The target is a bacterial four helix bundle protein.

Target sequence: MLYKSHLEVPVFKLAHKLTLEIYRATEKFPRSEIYGIISQLRRAMASIPANIVEGFYRKSRKELIQFLIISRGSCGEVRYFLLLSKDLGYVNVDKYLELDSLVEEIHKQLNGWIRSLKAGA

Starting nanobody, numbered sequentially along the chain: QVQLVEYGGGSVQAGGYLRLSCVASGSNFSIYDIGWYRQAPGKERELVASISIFGDTKYADSVKGRFTISRDNAKNTVYLQMNSLKPEDTAVYYCAAGLLFDLGADYWGQGTQVTVSS

The two are predicted to dock like this:
Amino acid sequence: MLYKSHLEVPVFKLAHKLTLEIYRATEKFPRSEIYGIISQLRRAMASIPANIVEGFYRKSRKELIQFLIISRGSCGEVRYFLLLSKDLGYVNVDKYLELDSLVEEIHKQLNGWIRSLKAGA
Amino acid sequence: QVQLVEYGGGSVQAGGYLRLSCVASGSNFSIYDIGWYRQAPGKERELVASISIFGDTKYADSVKGRFTISRDNAKNTVYLQMNSLKPEDTAVYYCAAGLLFDLGADYWGQGTQVTVSS
Repeated sequence: MLYKSHLEVPVFKLAHKLTLEIYRATEKFPRSEIYGIISQLRRAMASIPANIVEGFYRKSRKELIQFLIISRGSCGEVRYFLLLSKDLGYVNVDKYLELDSLVEEIHKQLNGWIRSLKAGA
Repeated sequence: QVQLVEYGGGSVQAGGYLRLSCVASGSNFSIYDIGWYRQAPGKERELVASISIFGDTKYADSVKGRFTISRDNAKNTVYLQMNSLKPEDTAVYYCAAGLLFDLGADYWGQGTQVTVSS
């Protein structure tokens, strides 16, 4: 690992930025969704950078891979709740496509990192 | 990996205008926040304007109301429209890109000279 802090990790930076945008975007959702889609989407999105950080501070490559796989799974969950939010009319199509493409990019970077770690083992 | 090239620098009289462009190549441009910095001779480099991947803009107080930053992700280009130019705006202007700009820029262009004559 060439990075001294999780703050230097590229996929963490992107995931954190998207997490902030998800919090902002969900502020406009109906109050009735506070414990529904708002809570679920925010939790799923925040799980991505949080698990990157947890894996970053583990001592073994195997453990890091395990946390990155969890982060990758959360990308799928975010993609589902974004789609649901669009279909319910809480997020317009252009915003949905913008957010979904960023989740896909995070997913690709996580996949690349996981493959690199497995190849180096 | 992103490579950045600035265009549109030059010389103008005070009160004039210039439009800078920053063209990116390489990795997905749309995931980067973009900023314009400038450095006058003997001065430290300073942030002039920035635009996030979501379109949020920030400006230095010295340029507010005169400069406008915009981005066109389809063209991998960010623009800096510079109006009501003053001699104090004379500097080398640099385009910079970062995934989380509050933590600093990841990539820098080579810079383009802007000269404003009194």

All structures and effects described here come from computation, and none was measured in an experiment.

The first mutant swaps Leu100→Asp in the nanobody's CDR3 and is expected to be a much weaker binder than the starting design. Leu100 rests against the target's Lys13 and Lys17, whereas the mutant has no reliable placement on the target. An acid might seem a natural partner for lysines, but their long hydrocarbon stems probably favor a nonpolar neighbor here.

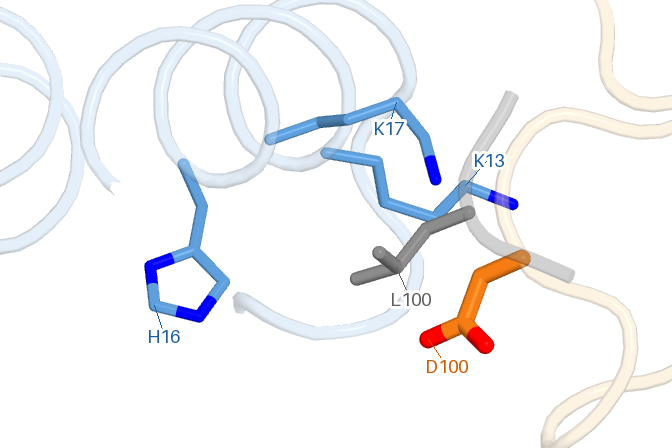
Leu100→Asp beside the target's Lys13, His16 and Lys17, with the old side chain gray, the new one orange and target residues blue. Each close-up shows one of several predicted models, with close polar atoms joined by dashes; a bond that most other predictions lack is treated as absent in the text.

Ser30→Arg, in CDR1, gives a better predicted binder. Serine makes no lasting contact, while the longer arginine just reaches the target's Ser101, Leu102 and Glu105. Bringing a positive charge near Glu105 plausibly helps, even though the binder's Leu100 loses its packing against target Lys17. This mutant becomes the running best.

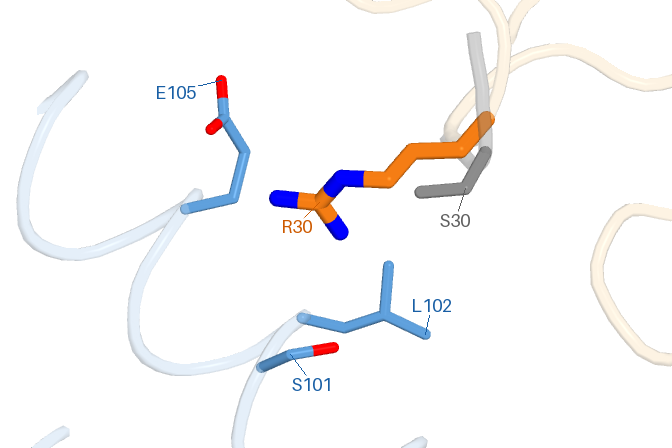
Ser30→Arg with the target's Ser101, Leu102 and Glu105.

Combining Ile31→Val in CDR1 with Leu100→Tyr, Phe101→Tyr and Asp106→Glu in CDR3 yields a mutant that ranks far lower. In the running best, Ile31 lies against the target's Leu14, Leu100 meets its Lys13, and Asp106 forms a salt bridge with that same lysine. Several swaps look conservative, yet together they leave no dependable model of the complex, and none can be singled out.

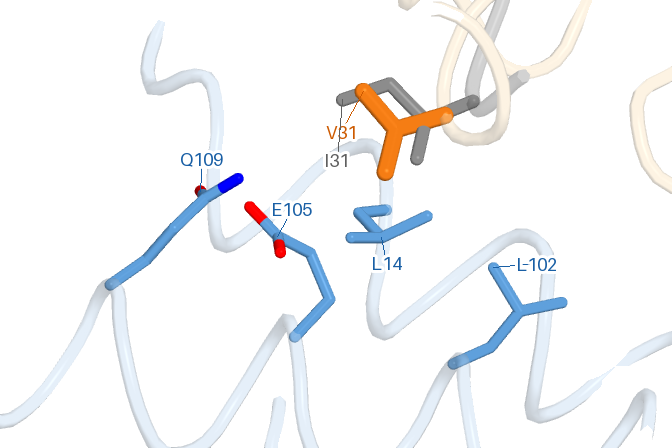
Ile31→Val with the target's Leu14, Leu102, Glu105 and Gln109.

With Asp33→Gln in CDR1, the nanobody is a far poorer predicted binder. Asp33 forms a salt bridge with the target's Lys17. Glutamine can still hydrogen-bond, but it is longer and uncharged, and the mutant's position on the target becomes uncertain. The charge pair appears to be an anchor.

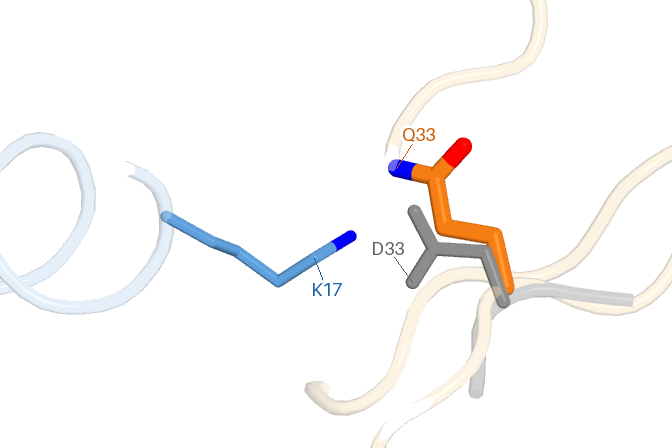
Asp33→Gln near the target's Lys17, with the mutant overlaid on the earlier design's pose.

The next mutant carries Asp33→Thr, Ile53→Val in CDR2, and Leu100→His and Leu103→Asn in CDR3, and it ranks much lower. It removes the acid that pairs with target Lys17, shortens the side chain touching target Lys17 and Leu102, and puts polar groups where leucines met target Lys13 and Leu7. No convincing arrangement emerges, and any of these changes could contribute.

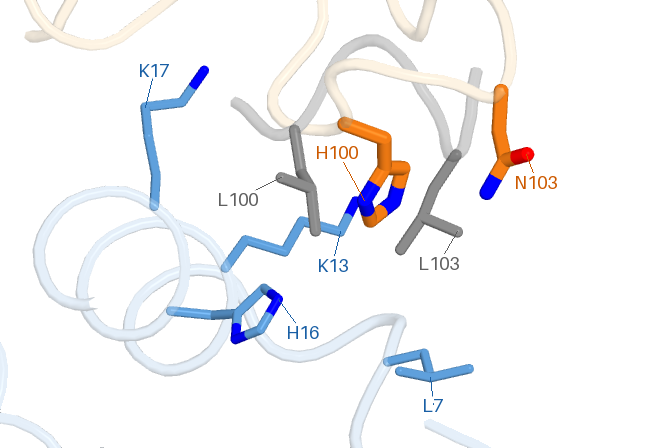
Leu100→His and Leu103→Asn near the target's Leu7, Lys13, His16 and Lys17, with the mutant overlaid on the earlier pose.

A mutant with Ile31→Leu is expected to be a stronger binder. Leucine keeps isoleucine's contact with the target's Leu14, adds packing against Glu105, and hydrogen-bonds through its backbone to Lys17. The binder's Leu99 now reaches target Leu14 and its Leu100 regains target Lys17, although its Asn28 loses a hydrogen bond to target Glu105. Moving the side chain's branch one carbon outward seems to let the loops settle more closely. The swap joins Arg30 in the running best.

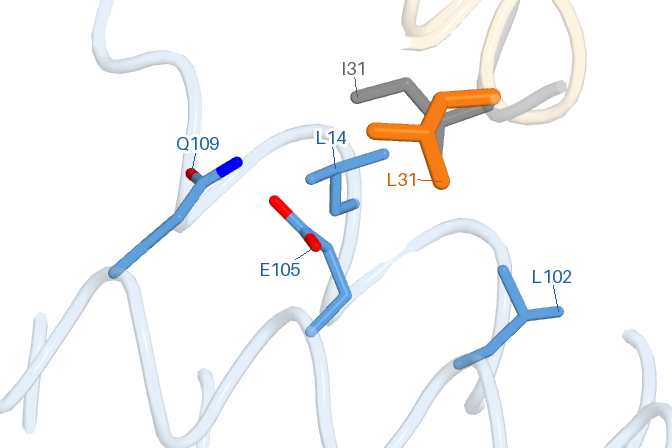
Ile31→Leu among the target's Leu14, Leu102, Glu105 and Gln109.

Arg30→Leu, Asp56→Gly, Gly98→Asp and Leu100→Phe, spread over all three loops, make a much poorer predicted binder. In the running best, Arg30 now hydrogen-bonds to the target's Ser101 and forms a salt bridge with Glu105, while Asp56 pairs with the target's Arg24. The mutant removes both charge pairs and enlarges two residues beside target Lys17. It cannot be placed with confidence, and the swaps' separate effects are unknown.

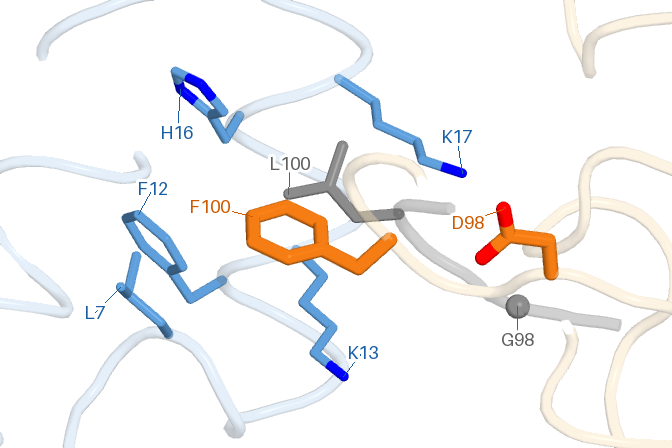
Leu100→Phe and Gly98→Asp with the target's Leu7, Phe12, Lys13, His16 and Lys17.

After the single CDR2 swap Phe54→Asn, the nanobody ranks far lower. The phenylalanine ring lies across the target's Glu21, Glu98 and Leu102, covering the leucine and the glutamates' nonpolar stems. A small, polar asparagine cannot supply that broad surface, which probably explains why no trustworthy complex is found.

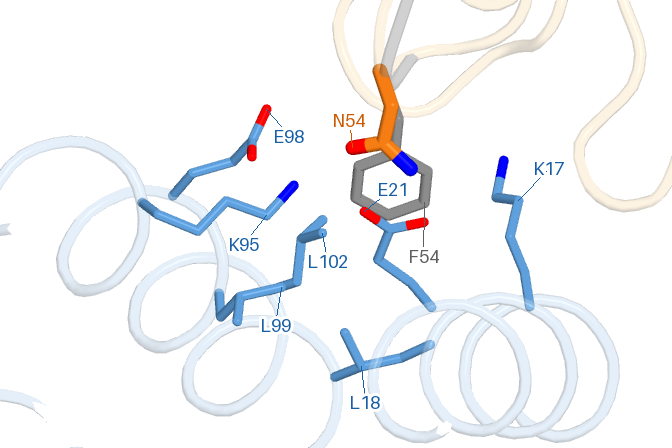
Phe54→Asn near the target's Lys17, Leu18, Glu21, Glu98 and Leu102, with the mutant overlaid on the earlier pose.

Next door, Ile53→Leu is expected to give a weaker binder. Both residues pack against the target's Lys17 and Leu102, so the contacts do not explain the drop. Isoleucine's branching close to the backbone may simply fit better. The exchange that helps at binder position 31 evidently does not transfer to this site.

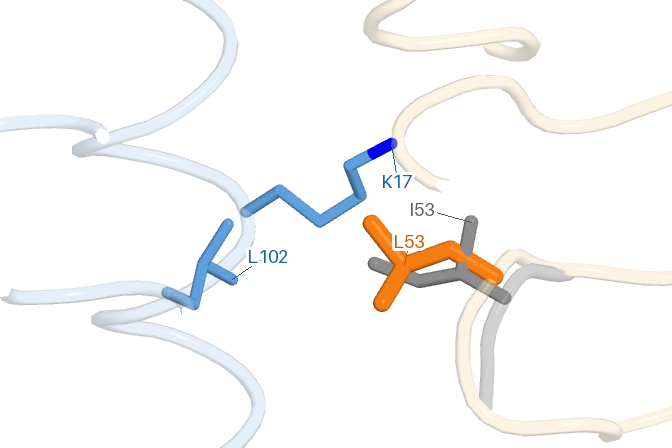
Ile53→Leu against the target's Lys17 and Leu102.

A mutant bearing Arg30→Ser, Leu31→Ile, Ile34→Met and Leu100→Gly ranks far below the running best. The first two swaps undo the earlier gains around the target's Glu105, and glycine removes the side chain that spans its Lys13, His16 and Lys17. Ile34 has no steady contact to lose. With these changes combined, the model offers no reliable binding arrangement.

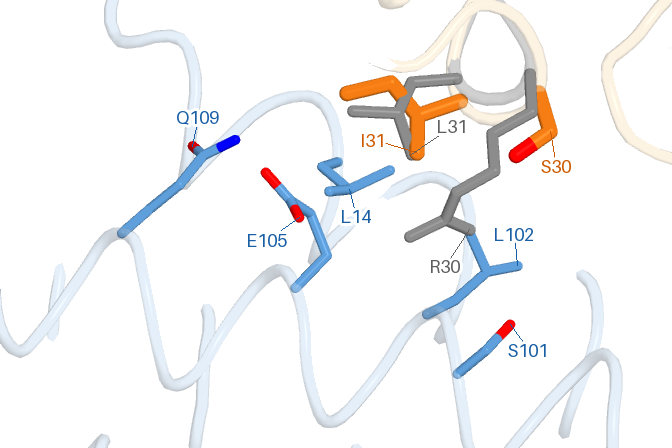
Leu31→Ile and Arg30→Ser with the target's Leu14, Ser101, Leu102, Glu105 and Gln109.

Leu31→Arg produces a much poorer predicted binder. The nanobody shifts to a different pose, in which the arginine only grazes the target's Leu20, in place of leucine's contacts with Leu14, Glu105 and Lys17. Arginine helps at neighboring position 30, but a long, charged side chain apparently does not suit the snug spot against target Leu14.

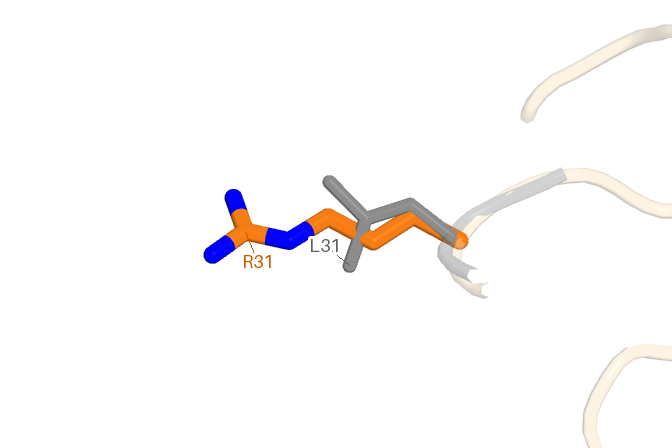
Leu31→Arg, with the old binder overlaid on the new pose and no target residue close enough to draw.

With Arg30→Ser, Leu31→Ile, Leu100→Phe and Ala105→Pro together, the mutant is expected to be a far weaker binder. Ser30 has no steady partner, and Ile31 keeps only the backbone hydrogen bond to target Lys17. Phe100 touches the target's His16, Lys17 and Leu20 but gives up Lys13, while binder position 105 stays out of contact. The binder's Leu99 also loses target Leu14. Weaker coverage of Leu14 and the lost salt bridge to target Glu105 may both matter, though no swap is isolated.

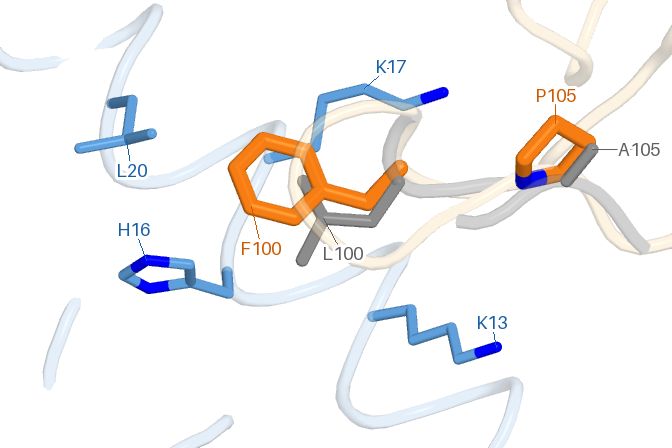
Leu100→Phe and Ala105→Pro with the target's Lys13, His16, Lys17 and Leu20.

Pairing Phe54→Ile and Asp56→Asn in CDR2 with Leu99→Phe and Leu100→Thr in CDR3 gives a much lower-ranking mutant. The ring over target Glu21, Glu98 and Leu102 is gone, as is the acid beside target Arg24, and both leucines along target Lys13 are replaced. The resulting pose is too uncertain to interpret, so the outcome says little about any one swap.

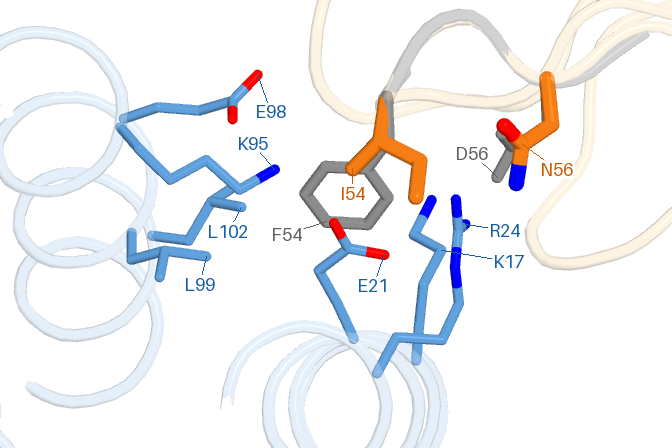
Phe54→Ile and Asp56→Asn near the target's Lys17, Glu21, Arg24, Glu98 and Leu102, with the mutant overlaid on the earlier pose.

On its own, Leu99→Val in CDR3 makes the nanobody a far poorer predicted binder. Valine retains the packing on the target's Lys13 and Leu14 and the backbone hydrogen bond to Lys17, but no longer reaches Pro10. The binder's Leu31 also loses its contact with target Leu14. Removing one carbon seems to loosen a hydrophobic cluster shared by two loops.

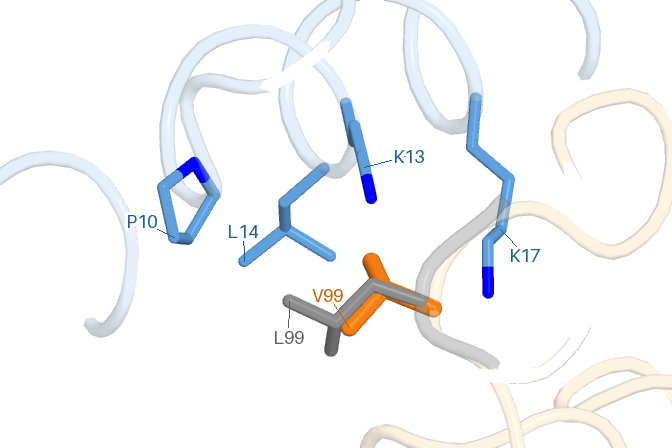
Leu99→Val with the target's Pro10, Lys13, Leu14 and Lys17.

The mutant with Asp56→Asn and Thr57→Ile in CDR2 and Gly98→Ser and Phe101→Leu in CDR3 ranks higher. Asp56 forms a salt bridge with the target's Arg24 but sits near the like charge of Glu21. Neutral Asn56 hydrogen-bonds to Glu21 and still packs against Arg24. Ser98 only brushes target Lys17, as glycine did, and positions 57 and 101 remain without steady contacts. Elsewhere, Asp33 gains packing on target Lys17, and Phe54 on the target's Leu99. Relief of charge repulsion is a plausible cause, but it cannot be separated from the other swaps, and Asn56 also appeared in a mutant that ranked far lower. All four swaps enter the running best.

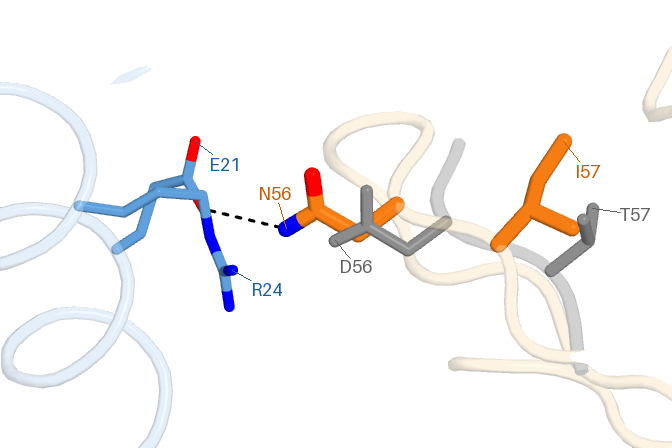
Asp56→Asn and Thr57→Ile with the target's Glu21 and Arg24.

Ile53→Val is expected to make a weaker binder. Isoleucine packs against the target's Lys17 and Leu102, whereas the shorter valine only skims Lys17 and Glu98. Valine preserves the branching and leucine the size, yet both rank lower, suggesting that this site needs the two together.

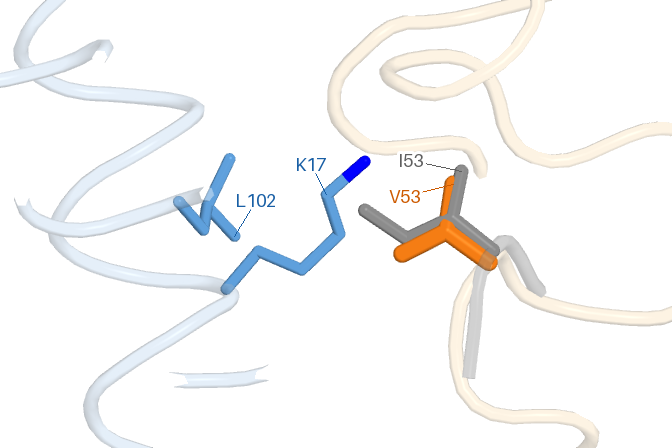
Ile53→Val beside the target's Lys17 and Leu102.

The best design overall carries Ser30→Arg, Ile31→Leu, Asp56→Asn, Thr57→Ile, Gly98→Ser and Phe101→Leu. It ranks far higher than the starting nanobody, and its interface is predicted with moderate confidence.

Final sequence: QVQLVEYGGGSVQAGGYLRLSCVASGSNFRLYDIGWYRQAPGKERELVASISIFGNIKYADSVKGRFTISRDNAKNTVYLQMNSLKPEDTAVYYCAASLLLDLGADYWGQGTQVTVSS

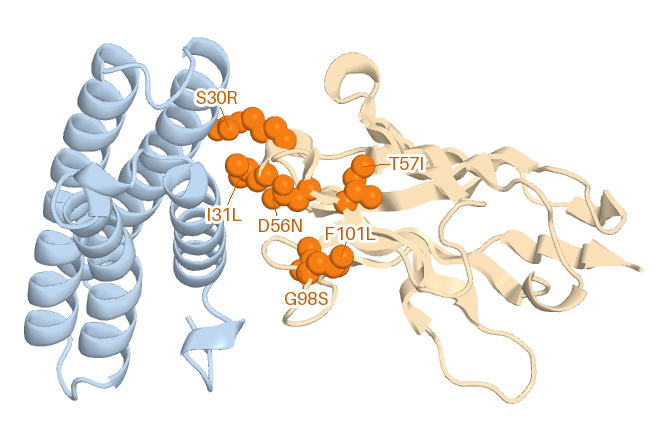
The whole final complex, with the target pale blue, the binder pale orange and the side chains that differ from the start as orange spheres.

Against this target, the predictions favor closely fitted nonpolar side chains on the helices, supported by well-placed charges. The target's Lys17 is central, pairing with the binder's Asp33 and hydrogen-bonding to the backbones of binder Leu31 and Leu99. Those two leucines share target Leu14, and the binder's Leu100 covers target Lys13, His16 and Lys17. Ile53 and the large ring of Phe54 cover target Leu102 and its surroundings.

Around this core, the models favor arginine at binder position 30, facing target Ser101 and Glu105. They accommodate a neutral amide at 56, between target Glu21 and Arg24, though its individual benefit is unproven. The binder's Asp106 pairs with target Lys13 and its Leu103 touches target Leu7, but neither was tested alone.

The predictions argue against removing the acid at binder position 33, placing arginine at 31 or aspartate at 100, trading the ring at 54 for a small polar group, and shortening 53 or 99. Even leucine and isoleucine are not interchangeable, with leucine preferred at 31 and isoleucine at 53.